# Nanobody variants against the PpiC domain of PrsA

The surface covered by the nanobody consisted mostly of loops, together with a few strand residues and a phenylalanine from a helix, and it mixed hydrophobic side chains with threonines and acidic groups. It belonged to the PpiC domain of the foldase protein PrsA from Lactococcus lactis subsp. cremoris. All structures and binding effects described here were computed, and experiments might show something different.

Target sequence: QPKVTVQHILTSDEDTAKQVISDLAAGKDFAMLAKTDSIDTATKDNGGKISFELNNKTLDATFKDAAYKLKNGDYTQTPVKVTDGYEVIKMIN

Starting nanobody: QLQLVESGGGLVQAGGSMRLSCAASRNIEHYTMGWHRQAPGKQRELVAKIIGTSTSYADSVKGRFTISRDNTKNTVYLQMNSLKVEDTAVYYCAATRSLFLQTYWGQGTQVTVSS

A model of the two together, with the target as the first chain:
Amino acid sequence: QPKVTVQHILTSDEDTAKQVISDLAAGKDFAMLAKTDSIDTATKDNGGKISFELNNKTLDATFKDAAYKLKNGDYTQTPVKVTDGYEVIKMIN
Amino acid sequence: QLQLVESGGGLVQAGGSMRLSCAASRNIEHYTMGWHRQAPGKQRELVAKIIGTSTSYADSVKGRFTISRDNTKNTVYLQMNSLKVEDTAVYYCAATRSLFLQTYWGQGTQVTVSS
């Protein structure tokens, strides 16, 4: 099965996610922002990377839908509301 | 696979305090841990949640309940202060990996608050 790899940053509130998006637009490195701002301890120290199969059924559907709309290298321009907070997502491949 | 066992429930007078514990069978460092409760005739509701060091609470318990965790003991706690009769419920510990929909549940511990 084909795999999708993204980088993501999970924040507890929307304003923090908006600040992350602003920082990305200013040229800051996604991996550095993941380390400093993400509350997802499983991925924050690995650049926020997560890989999943295209047909994955257990990952948050809103997260997947937002990720699938991105071209490689693009990131979400508005926070994505998920169960545990707000996501900023960058498509890697 | 991940097993959760709650303890610490019981009978307490209104205005009192109680601390619940949730022992996990594996390392919980990378899990979203939470406490839910279900009162008779009501749906289960999220009470408190912790991701890393970030905590959040239902409005009905904010300022009275505190969730915490000790990853070295694979244990999550719920400190409940200023208890009200409305807090009477079965309290469940839950664990989820961030973004994944699979949730592991404990069997629950009864909390009864008497007036």

Residues were numbered sequentially along each chain, not by an antibody scheme. All replacements were in the binder. Each mutant was made from and compared with the working design, the best variant up to that point.

## H30D and Q102E

H30D in CDR1, combined with Q102E in CDR3, gave a poorer predicted binder than the starting nanobody. Both replacements added negative charge, but neither protein could be placed reliably on the target, so no contact explained the result.

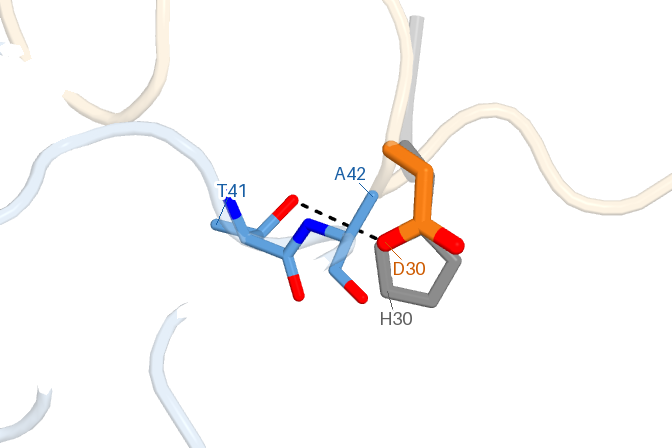
H30D near target T41 and A42, with the old side chain in gray, the new one in orange and target residues in blue. Throughout, dashed lines are the polar contacts of just the one model drawn; only those that persist from model to model count as bonds in the text.

## L99Q

The CDR3 mutant L99Q was a poorer predicted binder. A polar amide took the place of a hydrophobic side chain, and the binding mode remained unresolved.

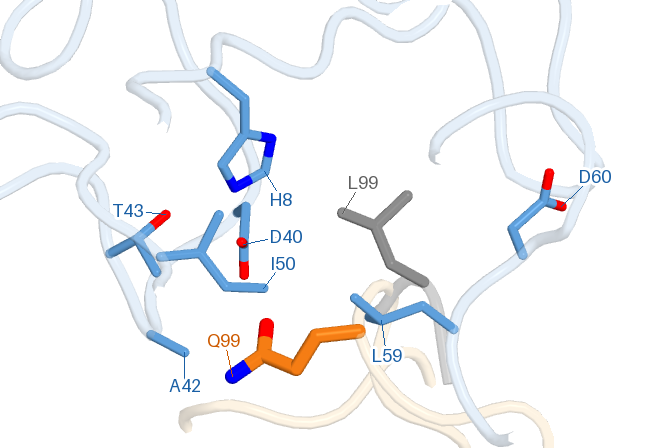
L99Q with target residues including H8, I50, L59 and D60.

## I51V and S98R

Pairing I51V in CDR2 with S98R in CDR3 produced a poorer predicted binder. One side chain became shorter and the other long and cationic, with no dependable complex in which to judge either. The starting nanobody remained the working design.

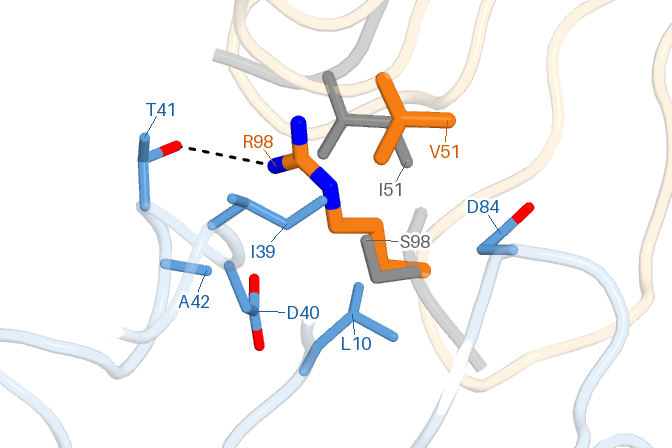
S98R and I51V with target residues including L10, I39, D40 and D84.

## L101I

L101I in CDR3 gave a better predicted binder and was carried forward. The nanobody now adopted a defined position, with I101 resting against target T58 and their backbones joined by a hydrogen bond. Isoleucine branches closer to the backbone than leucine, a shape that may have fitted better alongside this target loop.

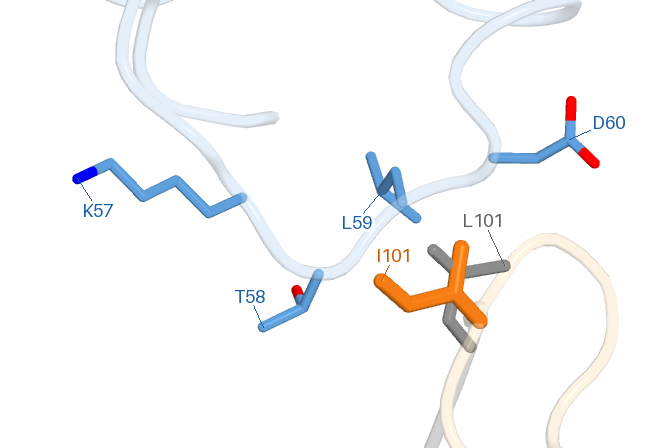
L101I beside target K57, T58, L59 and D60.

## H30D

On its own, H30D made the working design a much poorer predicted binder. H30 had hydrogen-bonded to target T41 and lain against T41 and A42, whereas the aspartate mutant had no reliable placement. A short carboxylate probably could not reproduce the packing of the ring, and its charge may have been unwelcome near target D40.

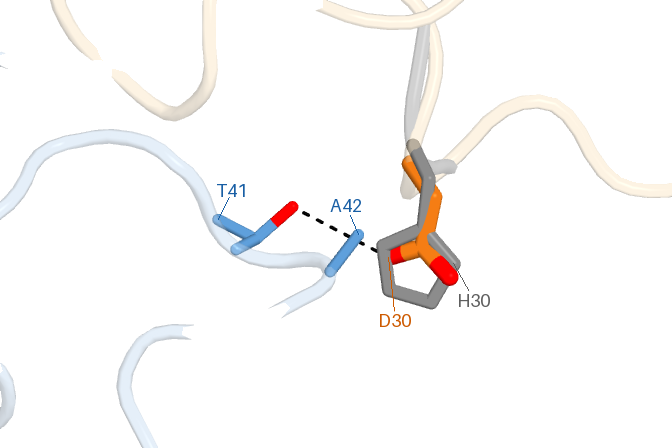
H30D beside target T41 and A42.

## I51V and S98K

The mutant carrying I51V and S98K was a much poorer predicted binder. I51 had packed against target I39 and D84, while S98 had only grazed target L10, D40 and D84. The defined binding mode was lost. Lysine may have been too long for the space, although its effect could not be separated from that of valine.

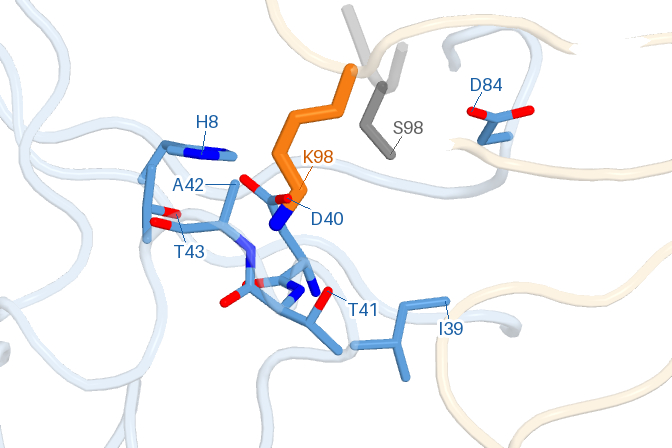
S98K laid onto the earlier design's pose, with target residues including H8, D40 and D84.

## I51L

I51L yielded a comparable predicted binder, and isoleucine was retained. Leucine kept the contact with target I39 but gave up that with D84, suggesting some tolerance in the shape of the aliphatic side chain here.

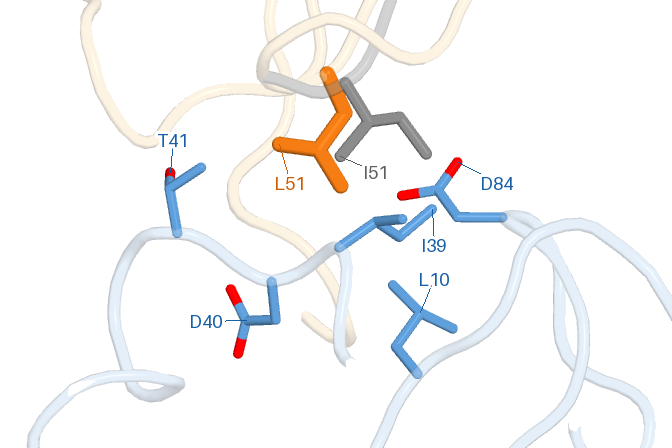
I51L with target L10, I39, D40, T41 and D84.

## S54V

With S54V in CDR2, the nanobody was a better predicted binder and became the working design. Serine had rested against target I39, whereas valine made only glancing contact with I39 and S12. These contacts did not account for the improvement.

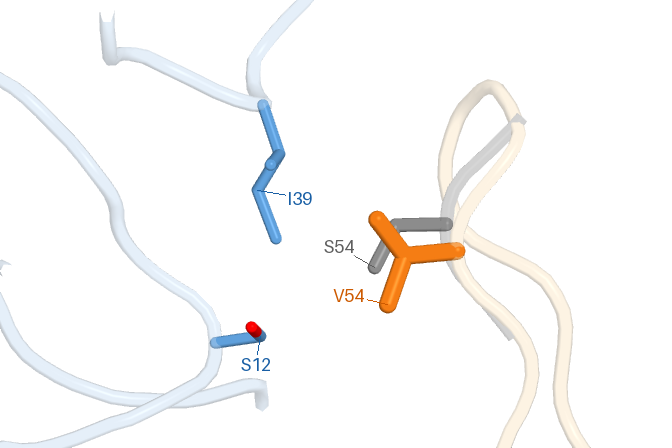
S54V near target S12 and I39.

## S98G and F100P

Together, the CDR3 replacements S98G and F100P gave a far poorer predicted binder. F100 had covered target T58 and L59, and S98 had lightly contacted target L10, D40 and D84, but the mutant could not be positioned with confidence. Proline removed an aromatic ring and a backbone NH, while glycine added flexibility. Either could have disturbed the loop.

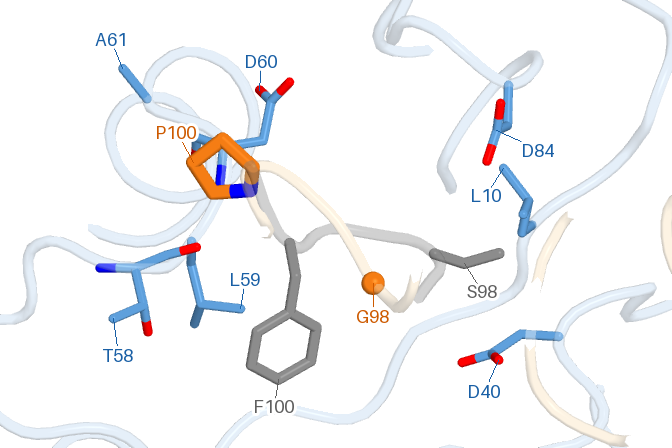
F100P and S98G laid onto the earlier design's pose, with target residues including L10, D40, T58 and L59.

## H30D and I101L

A much poorer predicted binder resulted from H30D with the reversion I101L. H30 had engaged target T41 and A42, and I101 had engaged target T58, but no well-defined complex remained. This agreed with the earlier single comparisons, which had favored both histidine and isoleucine.

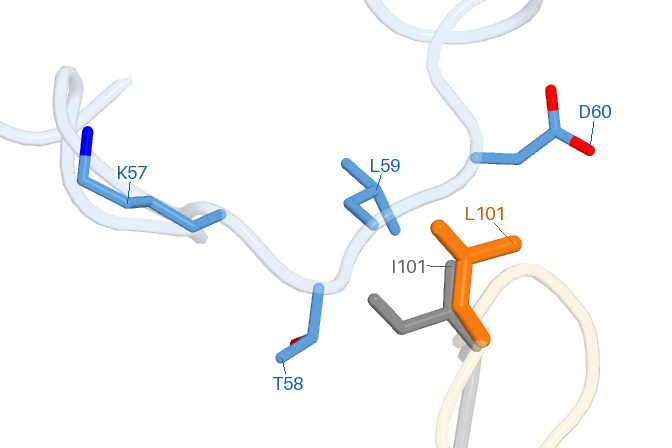
I101L alongside target K57, T58, L59 and D60.

## I101S

The I101S mutant was a poorer predicted binder. Serine preserved the main-chain hydrogen bond with target T58 and added another to the T58 backbone, but lost the packing of isoleucine. Elsewhere, H30 gained a hydrogen bond to the backbone of target A42, and L99 reached target I50 and L59. Nonpolar contact with T58 was apparently worth more than these additions.

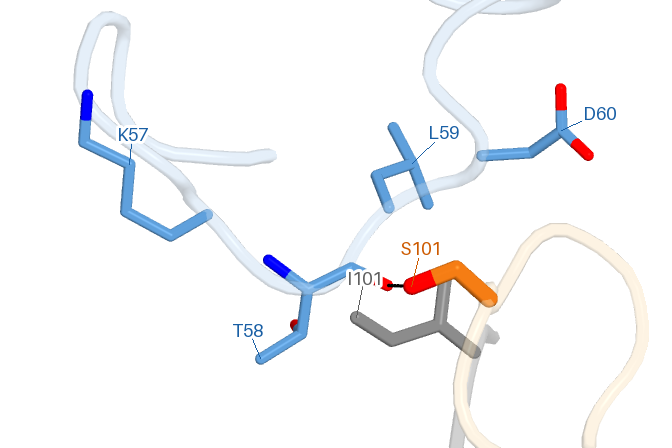
I101S with target K57, T58, L59 and D60.

## I101D and Q102F

Combining I101D with Q102F made a far poorer predicted binder. I101 had lain against target T58, Q102 had lacked a consistent partner, and the mutant had no settled orientation. Putting a charge at the packing position was a plausible cause, though the added phenylalanine could also have contributed.

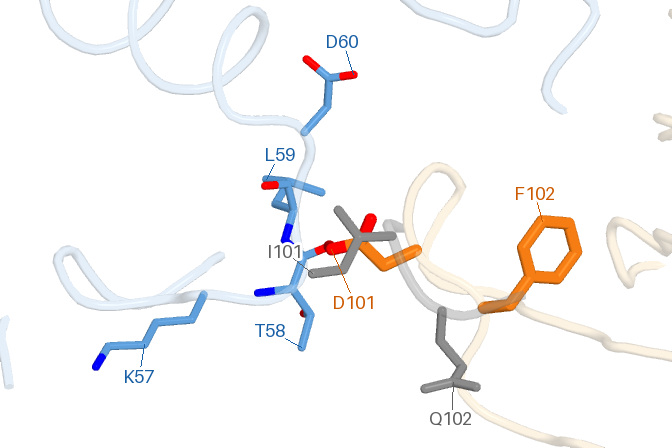
I101D and Q102F with target K57, T58, L59 and D60.

## I51Y and L99N

I51Y with L99N was a much poorer predicted binder. L99 had nestled against target H8, F63 and E87 and formed a main-chain hydrogen bond with D60, while I51 had contacted target I39 and D84. The binding mode became uncertain. Asparagine may have been too polar for its partly aromatic surroundings, tyrosine too bulky, or both.

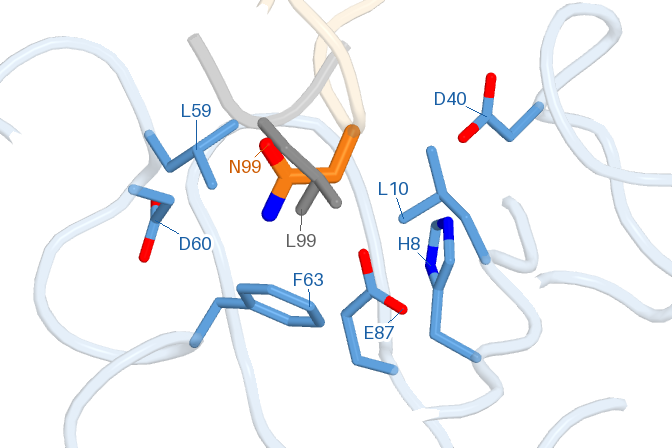
L99N among target residues including H8, D60, F63 and E87.

## G52A and S98P

G52A in CDR2 and S98P in CDR3 gave a much better predicted binder, and both entered the working design. P98 packed against target L10 and D40, which serine had only brushed. A52 kept glycine's marginal contact with target T41 and added a similarly light one with I39. H30 also gained a hydrogen bond to the backbone of target A42. The proline ring may have filled space while stiffening CDR3, but neither replacement was examined alone, so the gain belonged to the pair.

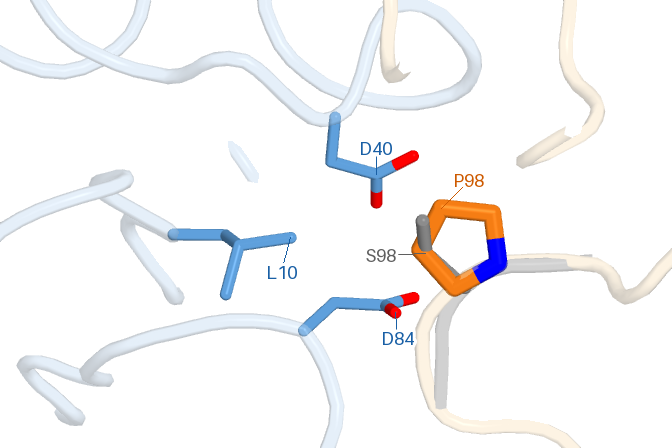
S98P with target L10, D40 and D84.

## H30A and I101R

Introducing H30A and I101R produced a far poorer predicted binder. A30 still touched target A42 but lost the hydrogen bonds of histidine and its packing against T41. R101 kept the main-chain bond with target T58 and bonded to the backbone of K57, yet no longer packed against T58. Binder F100 gained contact with target I50, while binder T32 and P98 lost packing against target D84 and L10, respectively. The interface appeared to have shifted, through either replacement or both.

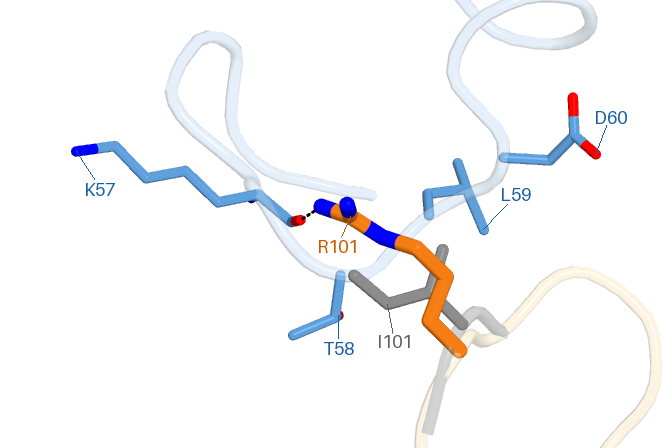
I101R next to target K57, T58, L59 and D60.

## T32Y

The CDR1 replacement T32Y gave a much poorer predicted binder. Threonine had both hydrogen-bonded to target D84 and packed against it, and with tyrosine the complex was no longer well defined. Tyrosine also carries a hydroxyl, but at the far end of a ring that was probably too large for this close approach.

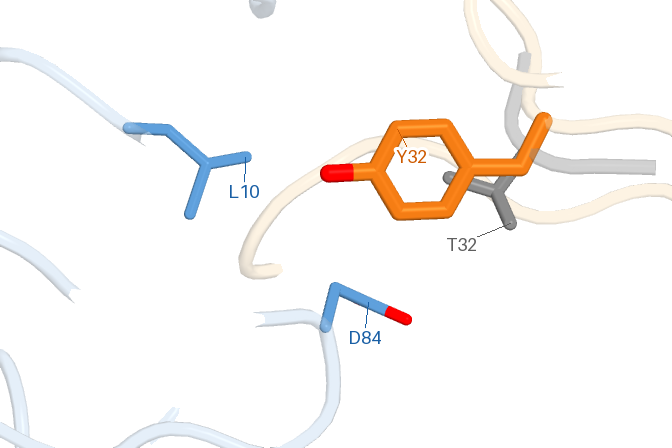
T32Y with target L10 and D84.

## L99F

With L99F, the nanobody was a far poorer predicted binder. Phenylalanine retained contact with target H8 and F63 and the main-chain bond to D60. It also reached I50 and L59 but lost E87. Wider hydrophobic contact therefore did not help, which suggested that the site was better matched to the size and shape of leucine.

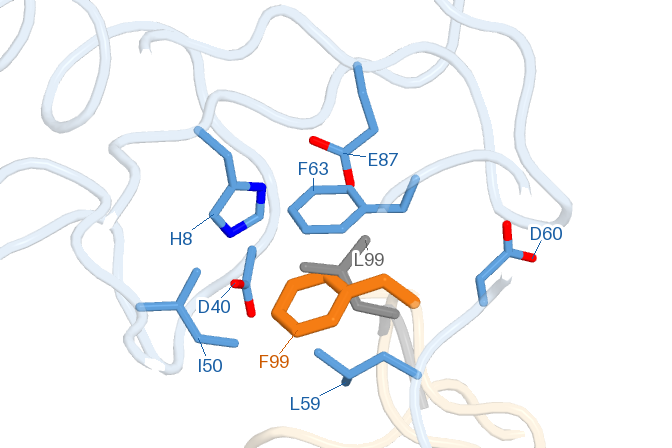
L99F among target residues including H8, I50, L59, F63 and E87.

## I51V and F100S

The combination of I51V and F100S was a much poorer predicted binder. V51 still met target I39 and D84. S100 only skimmed target T58, where phenylalanine had covered both T58 and L59, and P98 lost its packing against target L10. The contacts pointed to removal of the ring as the likelier cause, without excluding a cost from valine.

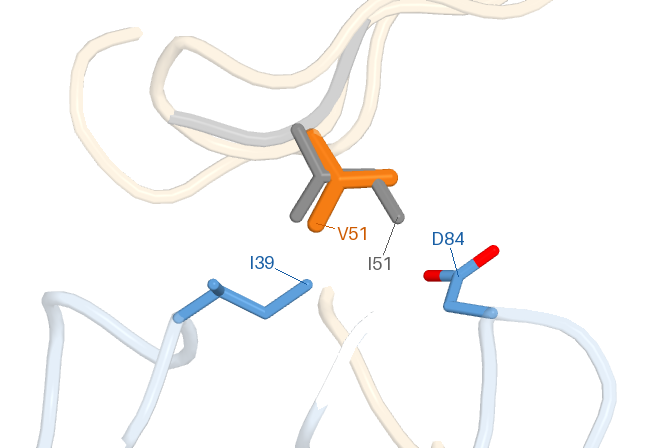
I51V beside target I39 and D84.

## L99F and F100Y

L99F together with F100Y yielded a far poorer predicted binder. F99 again exchanged target E87 for I50 and L59, while Y100 lay against target T58 and L59 as phenylalanine had. Because L99F alone had been very costly, this mutant revealed little about tyrosine at position 100.

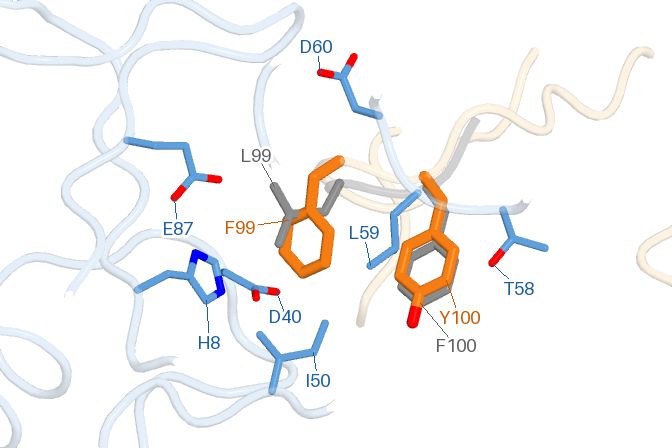
L99F and F100Y with target residues including H8, I50, T58, L59 and E87.

## The design with G52A, S54V, S98P and L101I

The best variant of the series carried G52A, S54V, S98P and L101I. It was a much better predicted binder than the starting nanobody, and its interface was modelled with confidence.

Final nanobody: QLQLVESGGGLVQAGGSMRLSCAASRNIEHYTMGWHRQAPGKQRELVAKIIATVTSYADSVKGRFTISRDNTKNTVYLQMNSLKVEDTAVYYCAATRPLFIQTYWGQGTQVTVSS

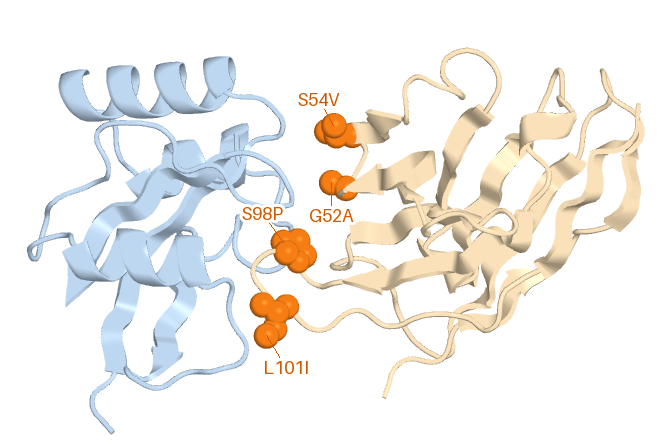
The whole final complex, with the target in pale blue, the binder in pale orange and side chains that differ from the start as orange spheres.

## What the predictions favored against this target

In CDR3, the predictions favored a run of nonpolar residues with particular shapes. P98 lay against target L10 and D40, L99 against H8, F63 and E87, F100 across T58 and L59, and I101 against T58. Main-chain hydrogen bonds tied binder positions 99 and 101 to target D60 and T58.

In CDR1, they favored histidine at 30 for target T41 and A42, and a small hydroxyl-bearing threonine at 32 for target D84. The backbone of binder E29 also bonded to T41. In CDR2, K49 formed a salt bridge with target D84 and a hydrogen bond to the backbone of T83, although neither E29 nor K49 was varied. Position 51 accepted isoleucine or leucine against target I39, valine was preferred to serine at 54, and alanine at 52 was favored in combination with proline at 98.

Single replacements argued against aspartate at 30, tyrosine at 32, glutamine or phenylalanine at 99, and leucine or serine at 101. Paired replacements cautioned, less conclusively, against glycine or long basic residues at 98, loss of the ring at 100 and charge at 101. Overall, predicted binding favored close-fitting side chains over extra bulk, or over hydrogen bonds gained at the expense of packing.